# Side-chain replacements in a minibinder against an Imm33 domain protein

An acidic protein surface poses a chemical problem: its carboxylates are well solvated, and a binder must compensate for any water it displaces. The site considered here, on an Imm33 domain-containing protein from Eubacteriales, mixed acidic loops with aromatic and aliphatic side chains. All structures and binding outcomes were computed, and none was checked by experiment.

Target sequence: MNNFGFVLATKMLVDGKRKVRYMYHEETDNPQDSGWRFFCGDEDDEYVNNPDNIAIYDINTILDIDKSILPYLDSATGTAFEREDENSTFIVSPDFNPDGEEG

Starting binder, 78 residues: MKRYYFLIRLLRRLLNRIIDALEERYPGREIDQAKILRRLLDTMSQEPIDSNDPDEMAEHYQEKAEEVLERIEEELEQ

The two are predicted to dock like this:
Amino acid sequence: MNNFGFVLATKMLVDGKRKVRYMYHEETDNPQDSGWRFFCGDEDDEYVNNPDNIAIYDINTILDIDKSILPYLDSATGTAFEREDENSTFIVSPDFNPDGEEG
Amino acid sequence: MKRYYFLIRLLRRLLNRIIDALEERYPGREIDQAKILRRLLDTMSQEPIDSNDPDEMAEHYQEKAEEVLERIEEELEQ
């Protein structure tokens, strides 16, 4: 996974070594940013909107925690995946609409 | 009305503004975007805002991004 670009994930996921239950791929203007964002599924809105809780990681850090994301990493931008628990298969999230949150 | 993506999209906008300003003022310089984003997140974490109002959050963290840009510019001028 060389030259993948950096990813964003919550510290809850990485520090807790918790499996991914929500992830999405967004467009970026910068090739150094892969556009991938990873969440363990227990983060609420307040948590994800606190900058102390978000950090930059190498994709291999996430893969070392959860190899099940690997088949999804070539998905196009504009796609999100969710699953009910760590033993479930990911499905495309039907409610992914980050542009609808315009403030 | 969920604000689940708000901070990450704000971070992306602020990072792009910093990078655009640096490329305009210092064309041809290599820019380590991960390092800049880490500095931005660190600065924002030191002065978090206790508000869920998107406009107040955006205004506050835009000020922190300007502080990061000013410091980087000072370092490049030394």
């Amino acid at each position: 996974m060389n030259n993948f670009g950096f990813v964003l994930a919550t510290k809850m996921l990485v520090d807790g070594k918790r499996k991914v239950r929500y992830m999405y791929h967004e467009e970026t203007d910068n090739p150094q940013d892969s556009g991938w964002r990873f969440f363990c599924g227990d983060e609420d809105d307040e948590y994800v909107n606190n900058p102390d809780n978000i950090a930059i990681y190498d994709i291999n850090t996430i893969l070392d925690i959860d190899k099940s994301i690997l088949p999804y990493l070539d998905s196009a931008t504009g796609t999100a995946f969710e699953r009910e628990d760590e033993n479930s298969t990911f499905i495309v999230s039907p409610d992914f609409n980050p542009d609808g949150e315009e403030g | 009305m969920k604000r689940y993506y708000f901070l990450i999209r704000l971070l992306r906008r602020l990072l792009n503004r910093i990078i655009d300003a640096l490329e305009e003022r210092y064309p041809g310089r290599e820019i380590d975007q991960a390092k800049i984003l880490r500095r931005l997140l660190d600065t924002m974490s030191q002065e978090p805002i206790d508000s869920n109002d998107p406009d107040e959050m955006a205004e506050h963290y835009q000020e922190k991004a300007e502080e990061v840009l000013e410091r980087i510019e000072e370092e490049l001028e030394q």

A script chose the replacements, and each candidate was built from the running best and compared with it. Replacements were discarded unless described as carried forward. Target residues are labelled as such, and all others belong to the binder.

## L7E/I8F/R12E

L7E/I8F/R12E greatly reduced predicted binding, and no reliable complex emerged. In the first helix, L7 had rested against target N49, N50 and P51, I8 against target L8, R37 and F39, and R12 had formed a salt bridge with target E26. Added negative charge probably suited this acidic surface poorly, and phenylalanine may have crowded the space around position 8.

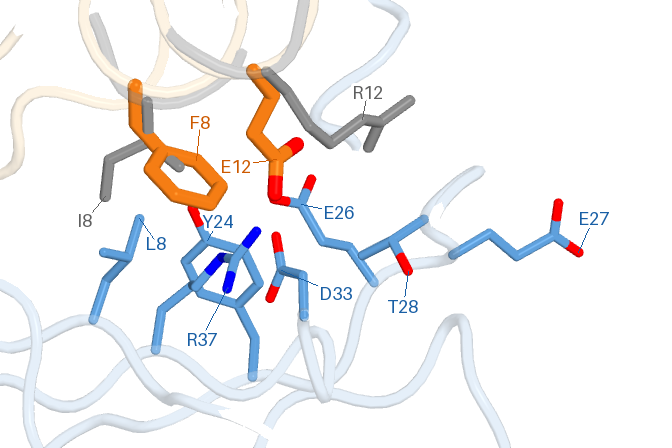
I8F and R12E laid onto the earlier pose near target L8, E26 and R37, with old side chains gray, new ones orange and target residues blue. Only one of the repeated predictions is pictured each time, with dashes for its possible hydrogen bonds; some don't hold up in repeat predictions, and the text doesn't count them.

## K2P/N16S/R38Q

Predicted binding was essentially unchanged by K2P/N16S/R38Q. Serine kept the hydrogen bond from position 16 to target D29 but lost the one to target N30. Q38 only grazed target I56, where arginine had made firmer contact, and position 2 remained peripheral. The lost contacts appeared dispensable in this setting.

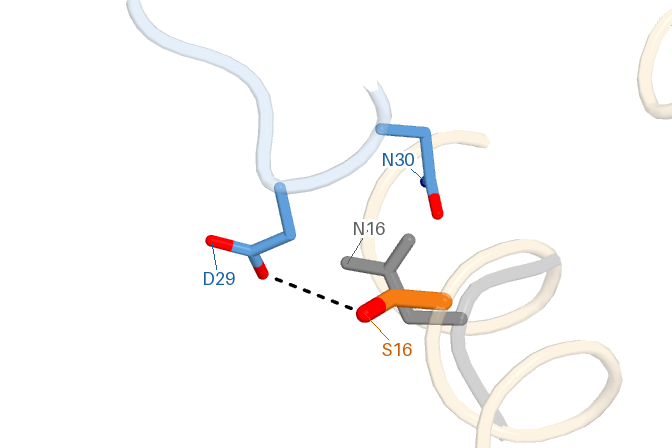
N16S beside target D29 and N30.

## L15F/L41P/M44A

With L15F/L41P/M44A, predicted binding was sharply reduced and the binder could not be placed with confidence. L41 and M44, in the second helix, had both covered target P51, with L41 also reaching target I56, whereas L15 had no stable partner. Proline may have distorted the helix while alanine removed nonpolar surface.

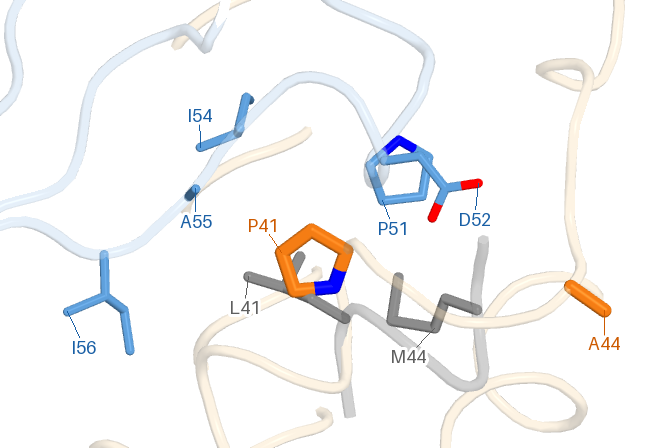
L41P and M44A near target P51 and I56.

## F6Q/R12Y/D32N

F6Q/R12Y/D32N reduced predicted binding. Y12 lay against target E27 and T28 and hydrogen-bonded to target D29, but could not preserve the salt bridge to target E26. Positions 6 and 32 remained marginal, while Y4 left target Y22, F39 and V48. Losing both a charge pair and aromatic packing may have outweighed the new contacts.

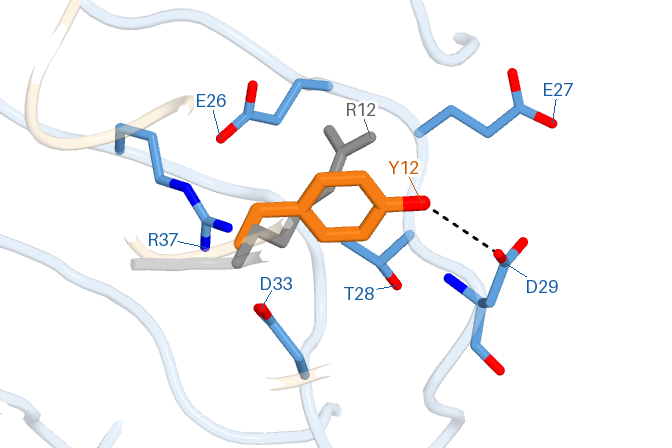
R12Y beside the target loop from E26 to D29.

## Y4W/D32R/A34S

The candidate Y4W/D32R/A34S showed reduced predicted binding. Tryptophan met the same target residues as tyrosine had (Y22, F39 and V48), S34 still touched target F6, and position 32 still only brushed target Q32. The contacts did not explain the decline.

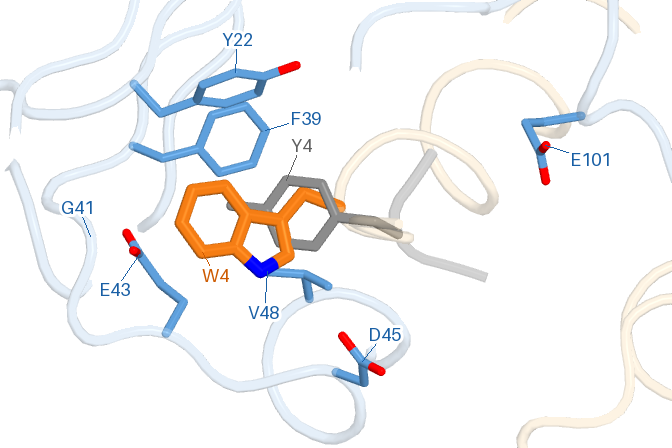
Y4W near target Y22, F39 and V48.

## L7F/R12V/Y61D

A large reduction in predicted binding followed L7F/R12V/Y61D. F7 reached target I54 but lost contact with target N50 and its backbone hydrogen bond to target N49. Valine, short and uncharged, gave up the salt bridge to target E26, and D61 in the third helix no longer reached target P51. The damage was probably spread over these sites.

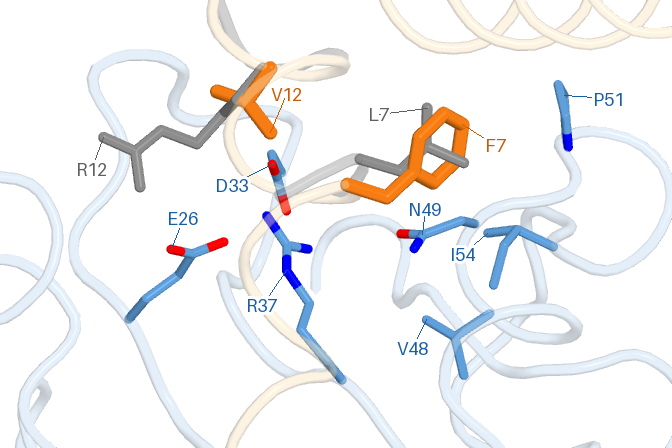
L7F and R12V with target E26, N49, P51 and I54.

## Y4H/L37A/S45R

Y4H/L37A/S45R improved predicted binding, and all three replacements were carried forward into a new running best. H4 left the patch formed by target Y22, F39 and V48, and its backbone hydrogen-bonded to target D45 and N49. Nearby, R3 gained a salt bridge to target E82 and contacts with target Y22 and D95, although Y5 lost several of its own.

In the second helix, A37 still touched target F6 and I56. R45 hydrogen-bonded to the backbone of target P51 and I54, where serine had bonded to that of target P51 and D52, despite bringing its charge near target K11. The rearranged N-terminus and the reach of arginine were both plausible sources of the gain.

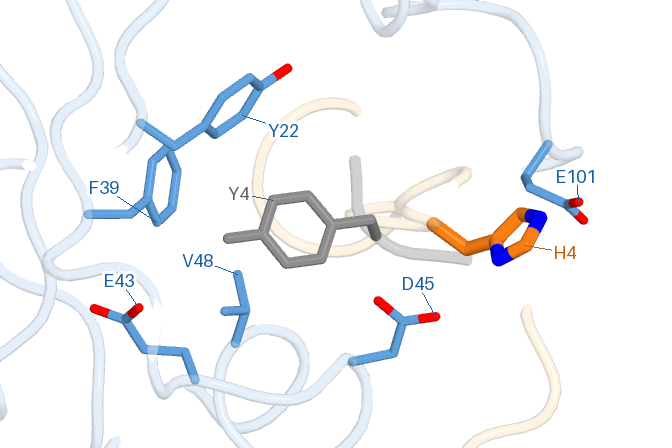
Y4H with target Y22, F39, D45 and V48.

## P54A/D55N/Y61F

Predicted binding was reduced by P54A/D55N/Y61F, all in the third helix. A54 lost the contact of proline with target E102, N55 removed a like-charge approach to that residue, and position 61 still only grazed target P51. Relieving the repulsion was evidently not enough, perhaps because R3 also lost target Y22, E82 and D95.

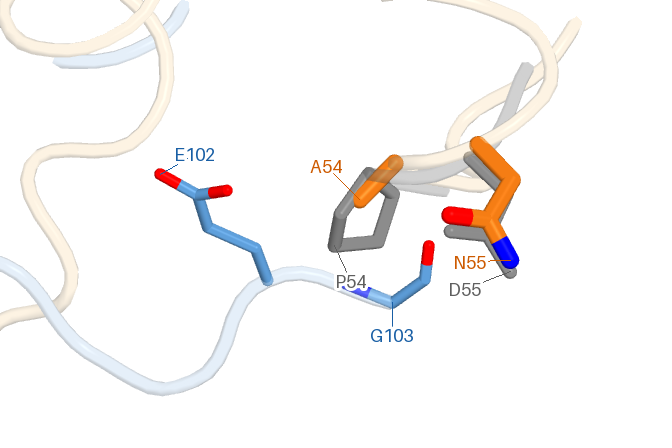
P54A and D55N near target E102 and G103.

## R12Y/D32L/R45M

For R12Y/D32L/R45M, predicted binding was greatly reduced, leaving no trustworthy docking arrangement. Position 32 had been marginal, but R12 had paired with target E26 and R45 had bonded to the backbone of target P51 and I54. Removing both arginines likely cost polar anchors as well as charge complementary to the target.

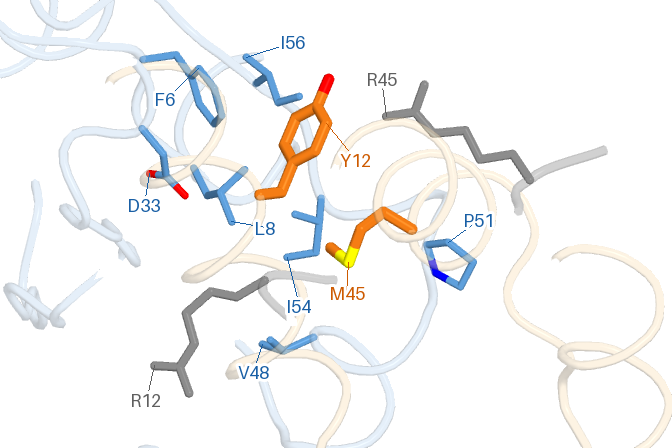
R12Y and R45M laid onto the earlier pose, with target D33, P51 and I54.

## N16S/P48K/N52Q

Predicted binding improved with N16S/P48K/N52Q, which was carried forward as the running best. In the loop after the second helix, P48 had lacked a stable partner, whereas K48 lay along target P51 and formed a salt bridge with target D52. N52 had only skimmed target E46, but the longer glutamine hydrogen-bonded to the backbone of target E46 and N49. Position 16 switched its hydrogen bond from target N30 to D29. Since N16S had also appeared in a neutral candidate, the newly engaged loop was the likelier cause.

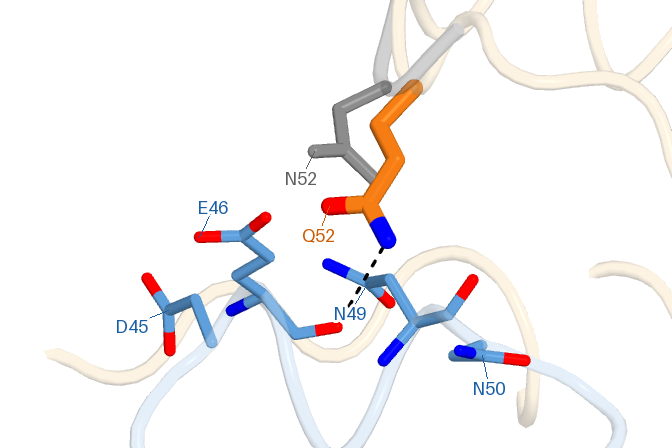
N52Q beside target E46 and N49.

## K2P/L7F/I31L

K2P/L7F/I31L led to reduced predicted binding. P2 gained contact with target F39 and V48, and L31 kept the backbone hydrogen bond to target Q32. F7 again exchanged target N50 for I54, while R3 lost target Y22 and E82 and its hydrogen bond to target D95. The bulkier ring or the rigid proline may have shifted the N-terminus.

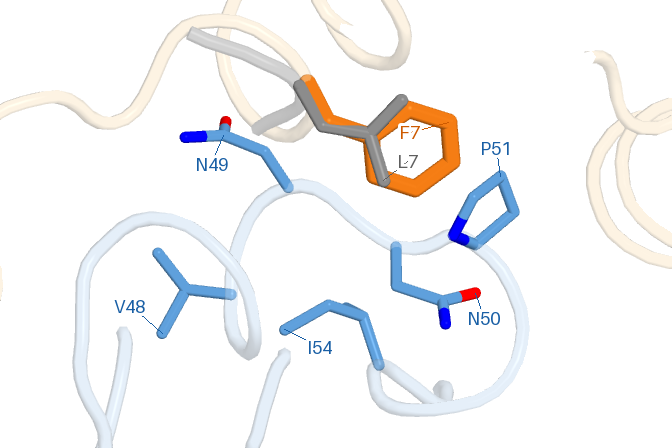
L7F among target N49, N50, P51 and I54.

## R3K/Y5P/A34P

R3K/Y5P/A34P left predicted binding about unchanged. Lysine preserved the salt bridge to target E82, though not the one to target D95. Y5 by now occupied target Y22, F39 and V48, and proline retained the latter two while meeting target Y24. P34 stayed against target F6. New contacts from M1 to target Y22, F39 and E43 may have offset the backbone hydrogen bonds lost by H4 and F6.

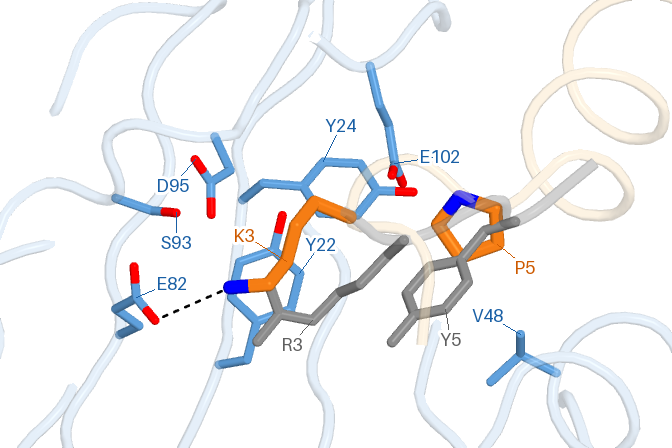
R3K and Y5P with target Y22, Y24, V48, E82 and D95.

## R3K/L7F/K35A

The combination R3K/L7F/K35A reduced predicted binding. This time K3 found no lasting partner, abandoning target Y22, E82 and D95, and F7 once more traded target N50 for I54. Position 35 lay off the interface throughout. Because lysine had been tolerated earlier, suspicion fell on phenylalanine, alone or together with K3.

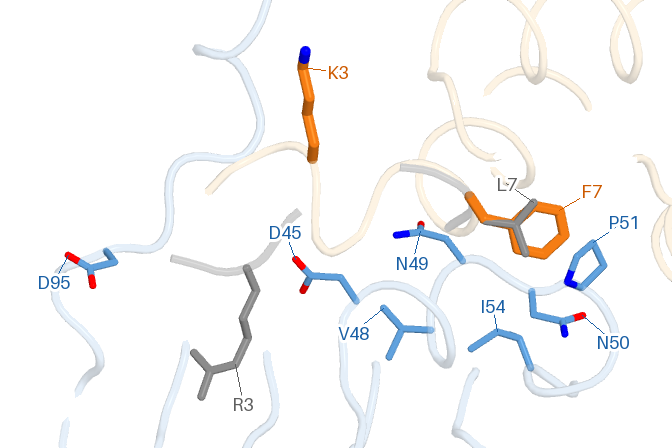
L7F and R3K with target N49, P51, I54 and D95.

## R13D/E47N/E74R

After R13D/E47N/E74R, predicted binding was effectively unchanged. None of these helical positions held a persistent target contact before or after, which probably explained why even charge reversals were tolerated. Q52 lost its hydrogen bonds to target E46 and N49 without an evident penalty.

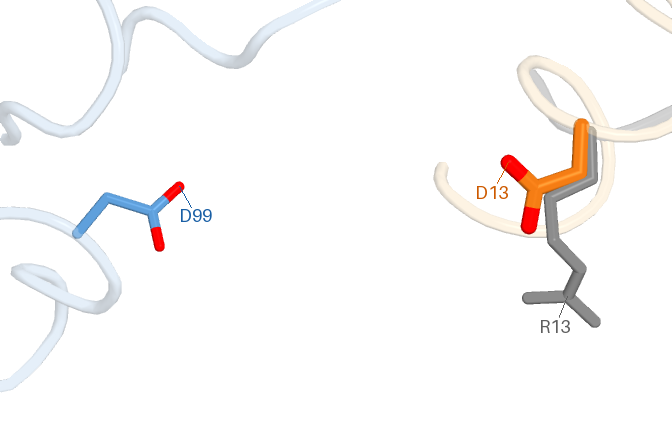
R13D near target D99.

## L15F/S16L/K48N

Reduced predicted binding resulted from L15F/S16L/K48N. F15 settled against target F6, which leucine had only approached, but L16 could not hydrogen-bond to target D29. N48 replaced the salt bridge to target D52 with neutral hydrogen bonds to target N50 and D52. Both acidic residues thus appeared to have less suitable partners.

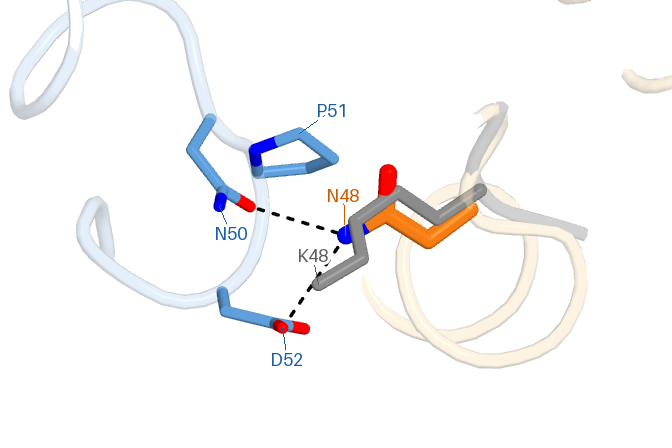
K48N beside target N50, P51 and D52.

## Y5N/F6W/I8V

Y5N/F6W/I8V gave reduced predicted binding. N5 hydrogen-bonded to target Y24 but left target Y22, F39 and V48. The smaller V8 kept target I54 and met target R37, yet lost target L8, F39 and V48. W6 retained the backbone bond to target N49 and added contact with target E102, while R3 lost its salt bridge to target E82. Uncovering the hydrophobic patch was a likely cost.

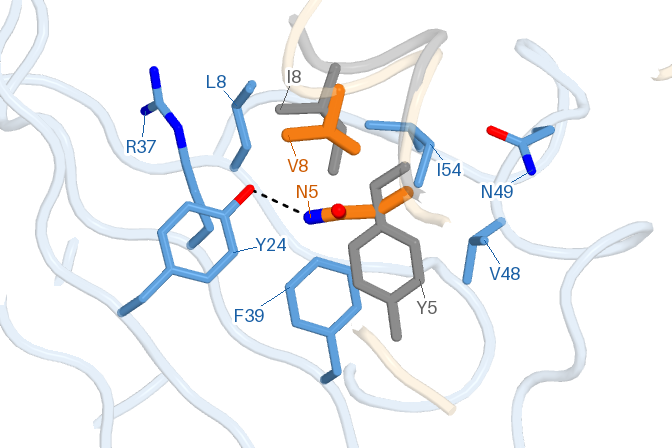
I8V and Y5N with target L8, Y24, F39, V48 and I54.

## F6V/L7H/R38S

Predicted binding was strongly reduced with F6V/L7H/R38S. V6 lost the backbone hydrogen bond to target N49, and S38 scarcely reached target I56. H7 still bonded to target N49 and touched target P51, but lost target N50, and R3 parted from target E82 and D95. A polar ring was probably a poor substitute for leucine against the target proline.

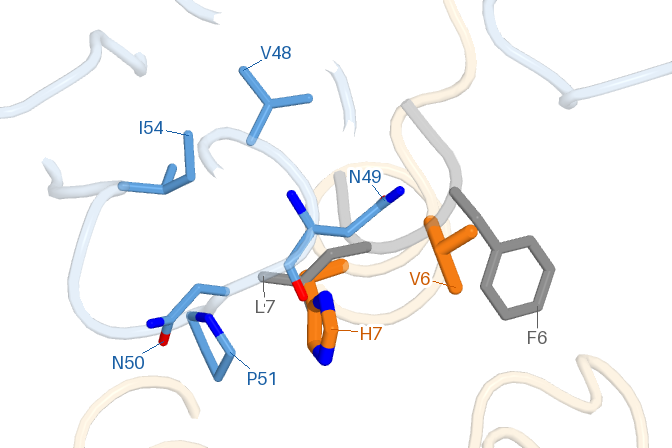
L7H and F6V near target N49, N50 and P51.

## L7Q/I31V/K48L

L7Q/I31V/K48L markedly reduced predicted binding. Like histidine, Q7 hydrogen-bonded to the backbone of target N49 but lost target N50. V31 kept its backbone bond to target Q32. L48 still touched target P51 but could not pair with target D52, which R45 engaged instead. A polar position 7 and an uncharged position 48 may both have contributed.

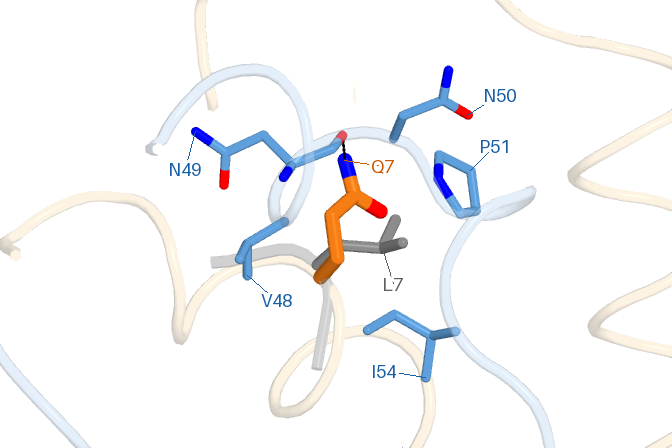
L7Q among target N49, N50 and P51.

## The final design and the preferences of the site

The best design overall carried Y4H/N16S/L37A/S45R/P48K/N52Q. Its interface was modelled with confidence, and its predicted binding was greatly improved over the start.

Final sequence: MKRHYFLIRLLRRLLSRIIDALEERYPGREIDQAKIARRLLDTMRQEKIDSQDPDEMAEHYQEKAEEVLERIEEELEQ

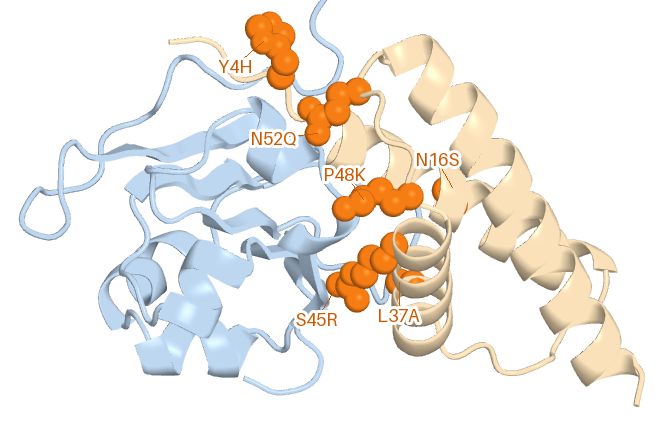
The whole final complex, with the target pale blue, the binder pale orange and side chains that differ from the start as orange spheres.

Because replacements always came in groups, preferences at single positions remained inferences. The predictions favored a nonpolar center, with L7, L41 and M44 around target P51, and I8 and a ring at position 5 over target F39 and V48. Every candidate that replaced L7, whether with an aromatic, polar or acidic residue, had reduced predicted binding, as did those with a larger or smaller residue at position 8.

Around this center, the predictions favored basic side chains facing target carboxylates: R3 at target E82 and D95, R12 at target E26, and K48 at target D52. They also favored R45 and Q52 reaching the target backbone, histidine at position 4, and a small hydrogen-bonding residue at position 16, while alanine sufficed at position 37. The changes to avoid were those that removed the positive charge at positions 12, 45 or 48, put proline at position 41, or pulled the N-terminus away from the target.